# Minibinder variants against Prochlorococcus marinus adenylate kinase

The target is adenylate kinase from Prochlorococcus marinus, an enzyme that transfers phosphate between adenine nucleotides. The site spans several helices and loops, met by a 68-residue binder with three helices.

Target sequence: MKKHILFLGAPGAGKGTQAELISQSNSYLHLSTGELLRKEIEMNTALGIQVKDIMNRGELVSDELVLKIVRQNLVKDNKGWILDGYPRNLSQANSLNEVLNEINQPLELVFYLDIPEEVLIKRLLLRGRKDDTEETIRTRVDIYKKTTEPLIQYFKDLSLIEYIDADRDLKTISSDIKQKMA

Starting binder sequence: MSKAKKVMLELFTKLVPQGGDEMVMDAIDDLFPGKDVEAMSDKEIEKLKKDVFREVAKRMEEEAEANQ

The two are predicted to dock like this:
Amino acid sequence: MKKHILFLGAPGAGKGTQAELISQSNSYLHLSTGELLRKEIEMNTALGIQVKDIMNRGELVSDELVLKIVRQNLVKDNKGWILDGYPRNLSQANSLNEVLNEINQPLELVFYLDIPEEVLIKRLLLRGRKDDTEETIRTRVDIYKKTTEPLIQYFKDLSLIEYIDADRDLKTISSDIKQKMA
Amino acid sequence: MSKAKKVMLELFTKLVPQGGDEMVMDAIDDLFPGKDVEAMSDKEIEKLKKDVFREVAKRMEEEAEANQ
């Protein structure tokens, strides 16, 4: 059973839903970097205060700080994990692999939740904001593809990538993921 | 790729780790002046980036407060 998993995919592809289903059924950690940072802020931890101060100055939370929070959660005893929200570019992917290798928990599998562009556009239009146009939605989809394409190639070159057809019902997608993890 | 799309791409990839895909794209959509970015100076683009960073920060704090 693969234990160290990364999910890639656009919003509307079901990435978060699938990560939660798989982590619950396997007792894996679901690590969403945005959720972890919000939790630190909510709890007023030293890191949460630091993060809040950086952001209130109009500055970016560094990759180093994001990875510190990921590392904190992974050094705890765990049966496996699914990471989501990070990386989103090649520099971040390299930094992540360095940290994971240092703690002897290298990525074992990267799932790309693949959905046809027109299906994704329809889903985003249905969930869309009050003034979404088809043009706005297509720009959003183009940005998601542009962030994901270099990462797909990076992980393909490492022989870690698995494509999942995400234009199916939730149980079928979840079963396919579980089978590929075995 | 247009200057506007390059700026959107940079903002998205750098902010998603902290804000999540939907919140970050929503914040970009709300603040981004579309094609007007093609005519902006580097200084104006840096201000836009900071404004987006602050908006994401604001939304993250609002979510954290709602959970209390």

All structures and binding effects here are computed, and none has been checked by experiment. Each trial makes replacements in the binder and is compared with the parent sequence, the best design up to that point.

## Trial 1: M25D and D29Y

In binder helix 2, Met25 rests against target Arg140, Ile143 and Tyr144, while Asp29 forms a salt bridge with Arg140. The predicted effect of M25D with D29Y is negative. Asp25 pairs with Arg140 and hydrogen-bonds to Tyr144, and Tyr29 lies against target Thr136 and Arg140. Losing methionine's nonpolar packing may be the cost, but neither replacement is tested alone.

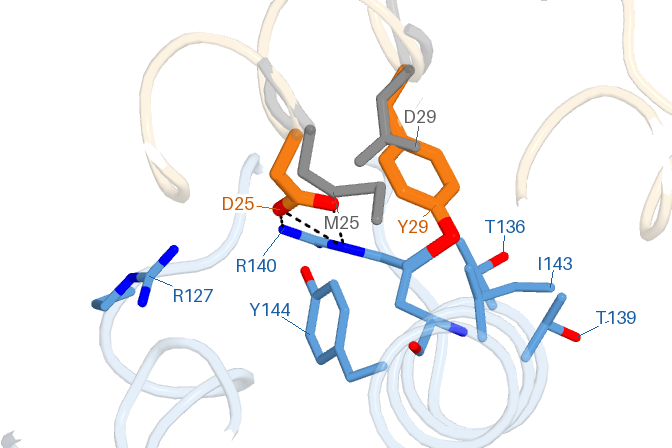
M25D and D29Y near target Thr136, Arg140, Ile143 and Tyr144, with old side chains gray, new ones orange and target residues blue. These views use one predicted model apiece and draw its polar contacts as dashes; the description keeps to bonds found in a majority of the models.

## Trial 2: M25F and M60W

M25F changes the same methionine, and M60W replaces a helix 3 residue that touches target Met55. This variant is a far poorer predicted binder. Phe25 loses target Tyr144, while Trp60 spreads across target Leu37, Arg38, Ile41 and Met55. Binder Gln18 also loses its hydrogen bond to target Val61, suggesting that one or both rings shift the fit.

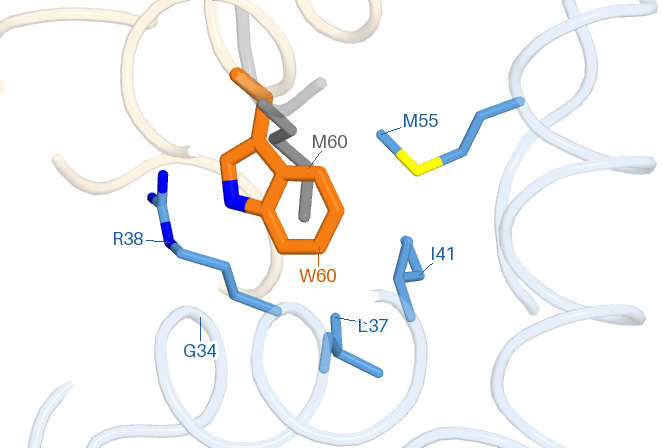
M60W beside target Leu37, Arg38, Ile41 and Met55.

## Trial 3: M60D

M60D puts an acid in place of the methionine touching target Met55. It is expected to reduce affinity greatly. The complex cannot be modeled reliably, so its contacts are unknown. A short, charged side chain probably suits this largely nonpolar patch poorly.

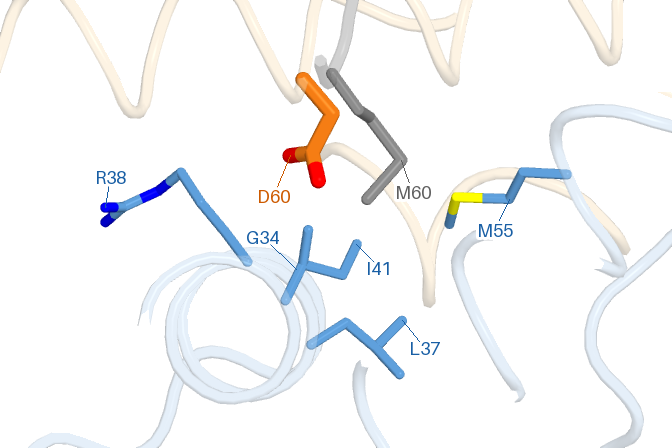
M60D with target Leu37, Ile41 and Met55.

## Trial 4: E61D

E61D shortens a helix 3 glutamate lying against target Lys52. The predicted effect is negative. Asp61 gains a salt bridge to Lys52, so the local chemistry does not explain the result; several helix 1 contacts also shift.

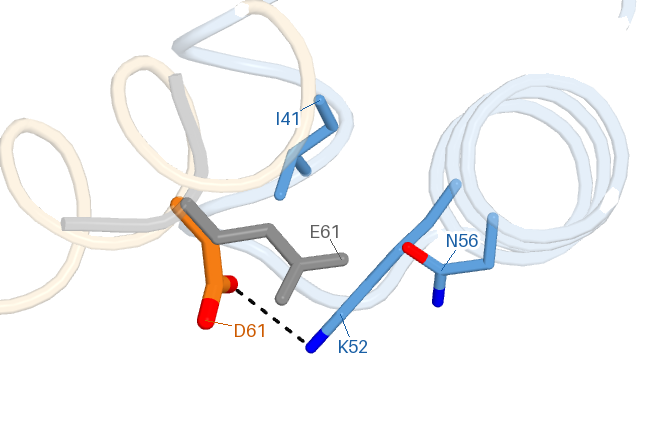
E61D near target Lys52 and Asn56.

## Trial 5: M1Q and Q18F

M1Q replaces the terminal methionine touching target Lys146, and Q18F replaces a helix 1 glutamine that hydrogen-bonds to the backbone of target Val61. The result is a poorer predicted binder. Gln1 only grazes Lys146, while Phe18 sits among target Leu37, Val51, Val61 and Val66. The added packing may not repay the lost hydrogen bond, though either replacement could be responsible.

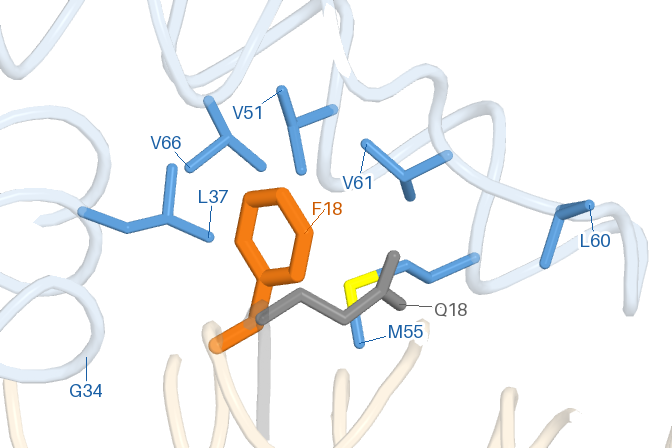
Q18F among target Leu37, Val51, Val61 and Val66.

## Trial 6: E22T

E22T replaces a helix 2 glutamate resting on target Pro11. Reduced affinity is expected. Thr22 leaves Pro11 and scarcely reaches target Arg127. Threonine may be too short here, and its branched side chain is generally less favorable in helices.

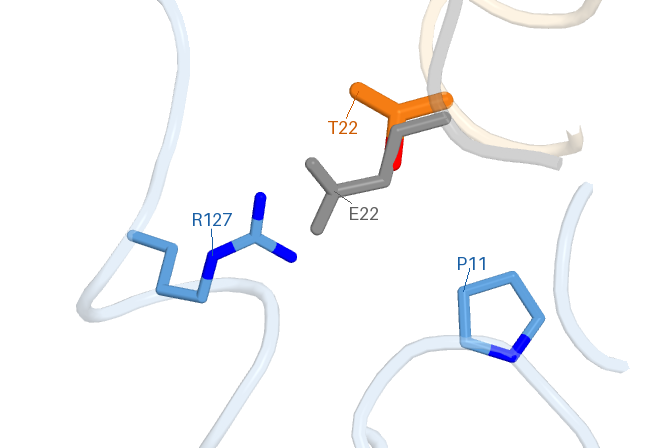
E22T near target Pro11 and Arg127.

## Trial 7: A57G

A57G removes a helix 3 methyl group that contacts target Met55. The predicted effect is slightly positive, and A57G enters the parent sequence. Gly57 has little contact with Met55, so the contacts offer no clear reason for the small gain.

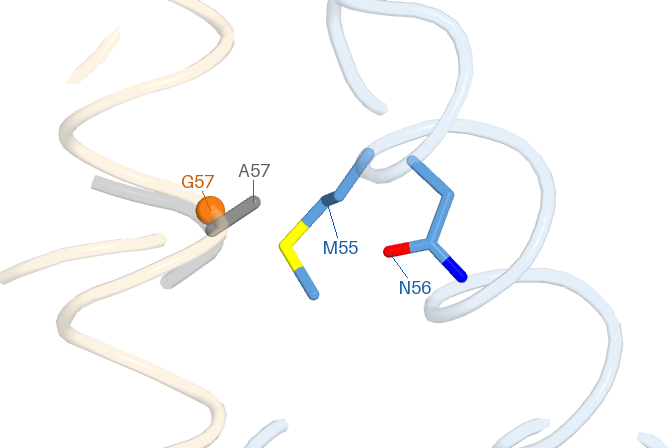
A57G beside target Met55 and Asn56.

## Trial 8: D21T and D29E

In helix 2, Asp21 touches target Pro11 and pairs with target Lys15 and Arg88. Binder Asp29 now pairs with target Arg129 and Arg140, close to the like-charged Asp132. D21T with D29E leaves predicted binding about the same and is not kept. Thr21 retains only Pro11, while Glu29 pairs with Arg140 and stays near Asp132. The lost salt bridges may contribute little, unless the replacements offset each other.

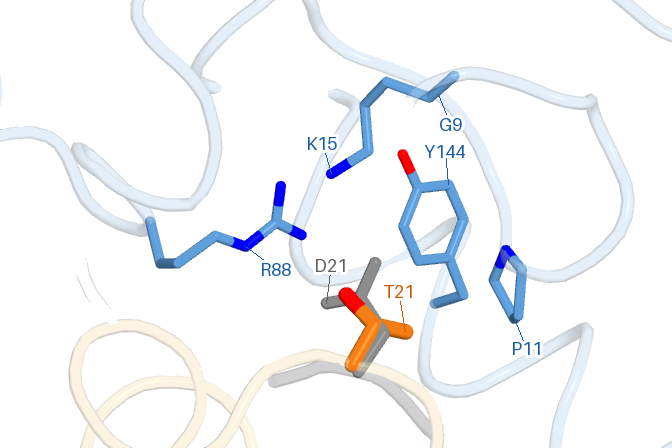
D21T near target Pro11, Lys15 and Arg88.

## Trial 9: E63D

E63D shortens the helix 3 glutamate that forms a salt bridge with target Arg38. It gives a poorer predicted binder. Asp63 still touches Arg38 but loses the bridge, suggesting that glutamate's extra length is needed to position the charge.

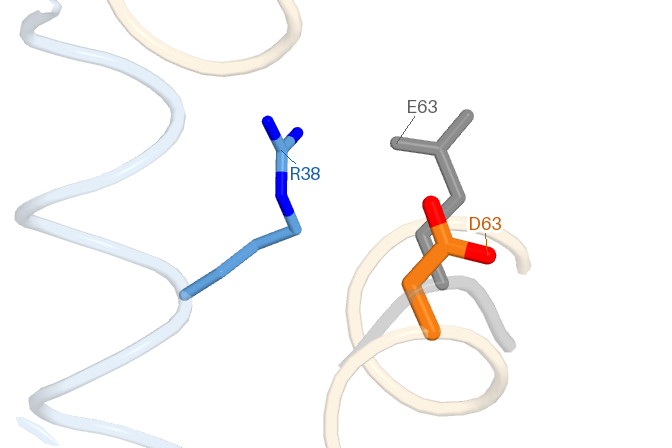
E63D beside target Arg38.

## Trial 10: L9K

L9K replaces a helix 1 leucine nestled against target Lys146 and Thr147. The replacement is expected to reduce affinity. Lys9 contacts target Ile143 and Thr147, while binder Phe12 loses both. A positive charge near Lys146 may unsettle this nonpolar packing.

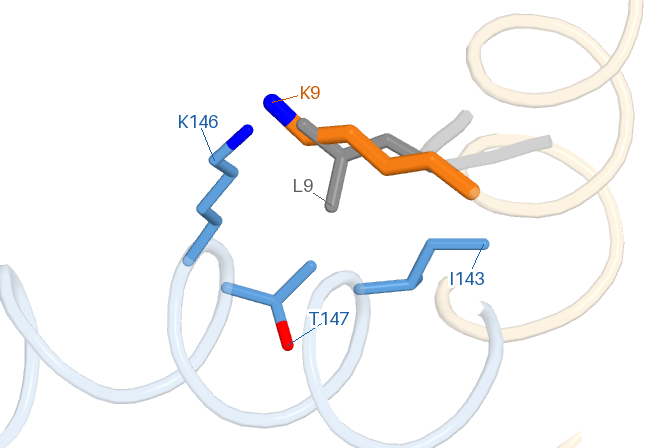
L9K near target Ile143, Lys146 and Thr147.

## Trial 11: D29F

D29F removes the acid that pairs with target Arg129 and Arg140 near target Asp132. The predicted effect is positive, and D29F joins the parent sequence. Phe29 covers target Thr136, Thr139, Arg140 and Ile143. Broader packing and relief of charge repulsion probably outweigh the salt bridges. This hints that M25D was the liability in trial 1, although tyrosine need not behave like phenylalanine.

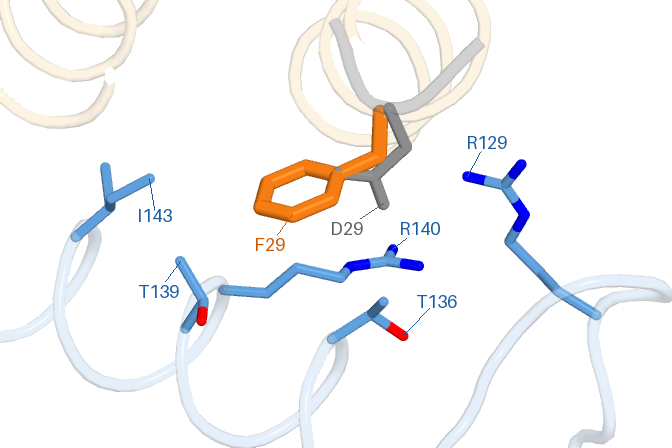
D29F with target Thr136, Thr139, Arg140 and Ile143.

## Trial 12: K5F and V16S

In helix 1, Lys5 forms a salt bridge with target Asp142, and Val16 leans on target Arg88. K5F with V16S is expected to enhance affinity, and both are carried forward. Phe5 lies across target Thr139, Asp142, Ile143 and Lys146, whereas Ser16 only brushes target Gly85 and Arg88. More aromatic packing on this target helix is a plausible cause, but the two contributions cannot be separated.

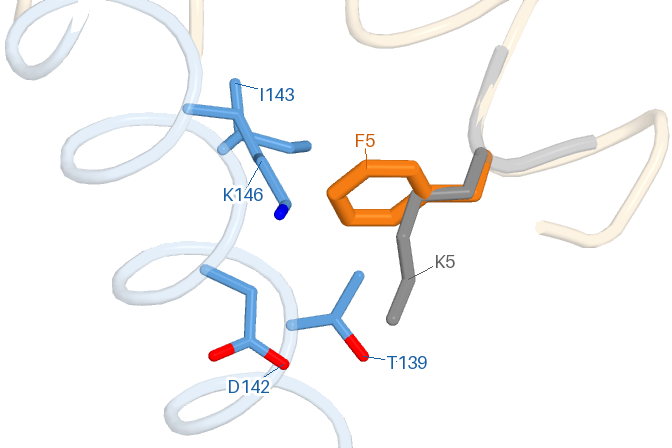
K5F with target Thr139, Asp142, Ile143 and Lys146.

## Trial 13: R54K

R54K replaces a helix 3 arginine that touches target Gly58 and hydrogen-bonds to the backbone of target Asn56. The predicted effect is roughly neutral, so the parent sequence stays. Lys54 keeps the Gly58 contact without the hydrogen bond, which therefore seems to add little.

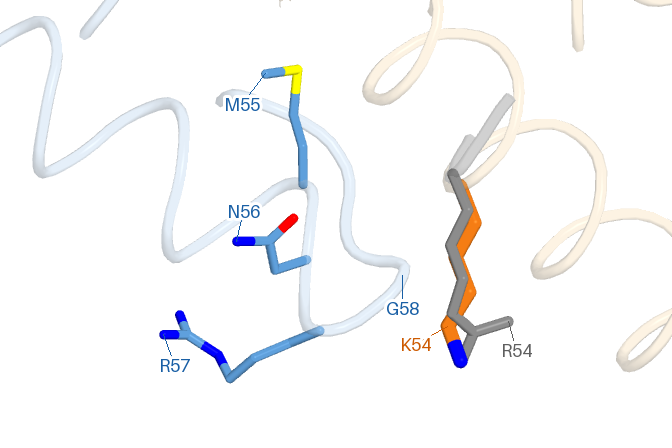
R54K near target Asn56 and Gly58.

## Trial 14: D30E

D30E lengthens a helix 2 acid paired with target Arg129. Predicted affinity hardly changes, and the replacement is not kept. Glu30 loses the salt bridge and approaches the like-charged target Asp131. New hydrogen bonds from helix 1 to target Arg88 and Gln92 may compensate.

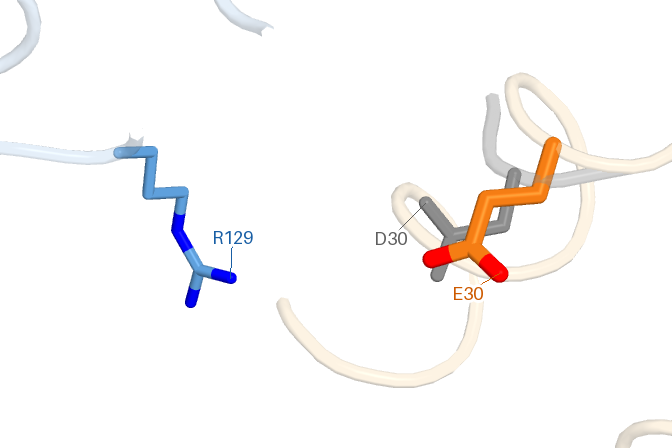
D30E beside target Arg129.

## Trial 15: K14M and F53Q

Binder Lys14 touches target Leu60, and binder Phe53 covers the target loop from Gly58 to Leu60. K14M with F53Q gives a comparable predicted binder, leaving the parent sequence unchanged. Met14 keeps the Leu60 contact, while Gln53 touches Gly58 and hydrogen-bonds to its backbone. That bond may make up for the lost ring, though the replacements could also cancel out.

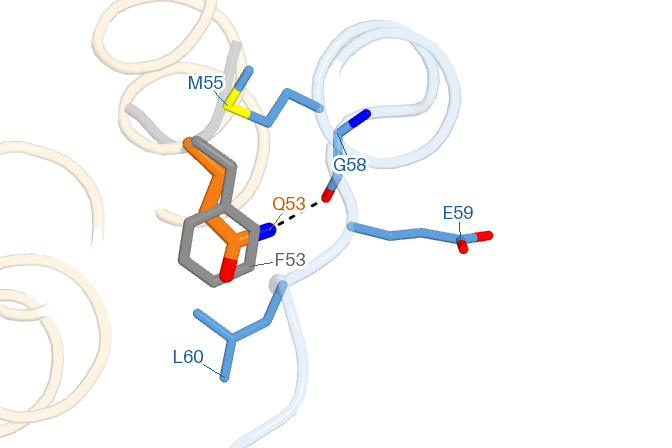
F53Q along target Gly58, Glu59 and Leu60.

## Trial 16: T13D

T13D replaces a helix 1 threonine set against target Thr147. Its predicted effect is negative. Asp13 instead hydrogen-bonds to target Asn89, and binder Phe5 loses target Lys146. The new bond probably fails to repay the lost packing on the target helix.

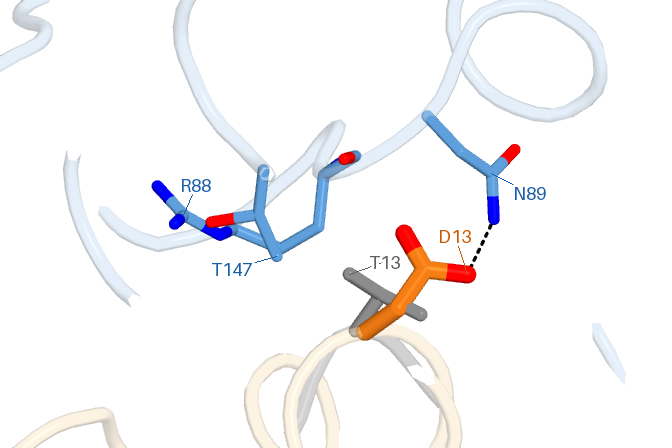
T13D near target Arg88, Asn89 and Thr147.

## The final design

The best design carries K5F, V16S, D29F and A57G. It is a far better predicted binder than the start, and its interface is modeled with confidence.

Final binder sequence: MSKAFKVMLELFTKLSPQGGDEMVMDAIFDLFPGKDVEAMSDKEIEKLKKDVFREVGKRMEEEAEANQ

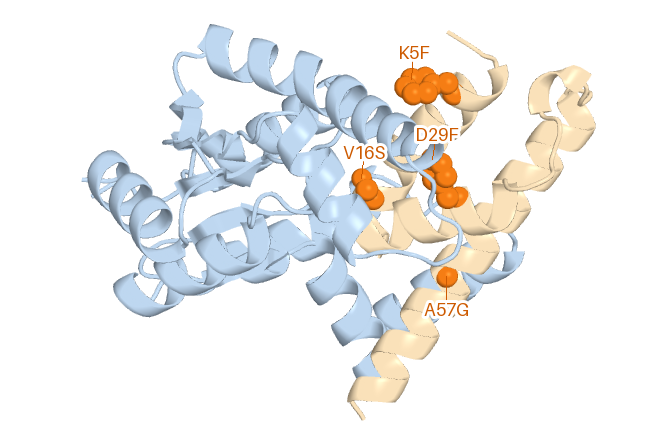
The final complex, with the target pale blue, the binder pale orange and side chains that differ from the start as orange spheres.

## What this target wants from a binder

The predictions favor nonpolar coverage of the target helix from Thr136 to Thr147. Binder Phe29 is the clearest case, joined by Met8, Leu9, Phe12, Thr13 and Met25. Phe5 belongs to this surface too, though it is favored only as tested with Ser16.

Elsewhere on the binder, the models prefer methionine at 60 and, slightly, glycine at 57. They favor glutamate over the shorter residues tried at 22, 61 and 63, which face target Arg127, Lys52 and Arg38 in the final model. Binder Pro17, Gln18 and Gly19 supply hydrogen bonds, while Asp21 and Asp26 meet positive target residues. Binder positions 30 and 54 tolerate conservative replacements.

The predictions argue against lysine at binder position 9, aspartate at 13 and especially aspartate at 60, as well as Phe25 combined with Trp60. An added salt bridge or hydrogen bond does not by itself improve predicted binding, so existing packing is worth preserving.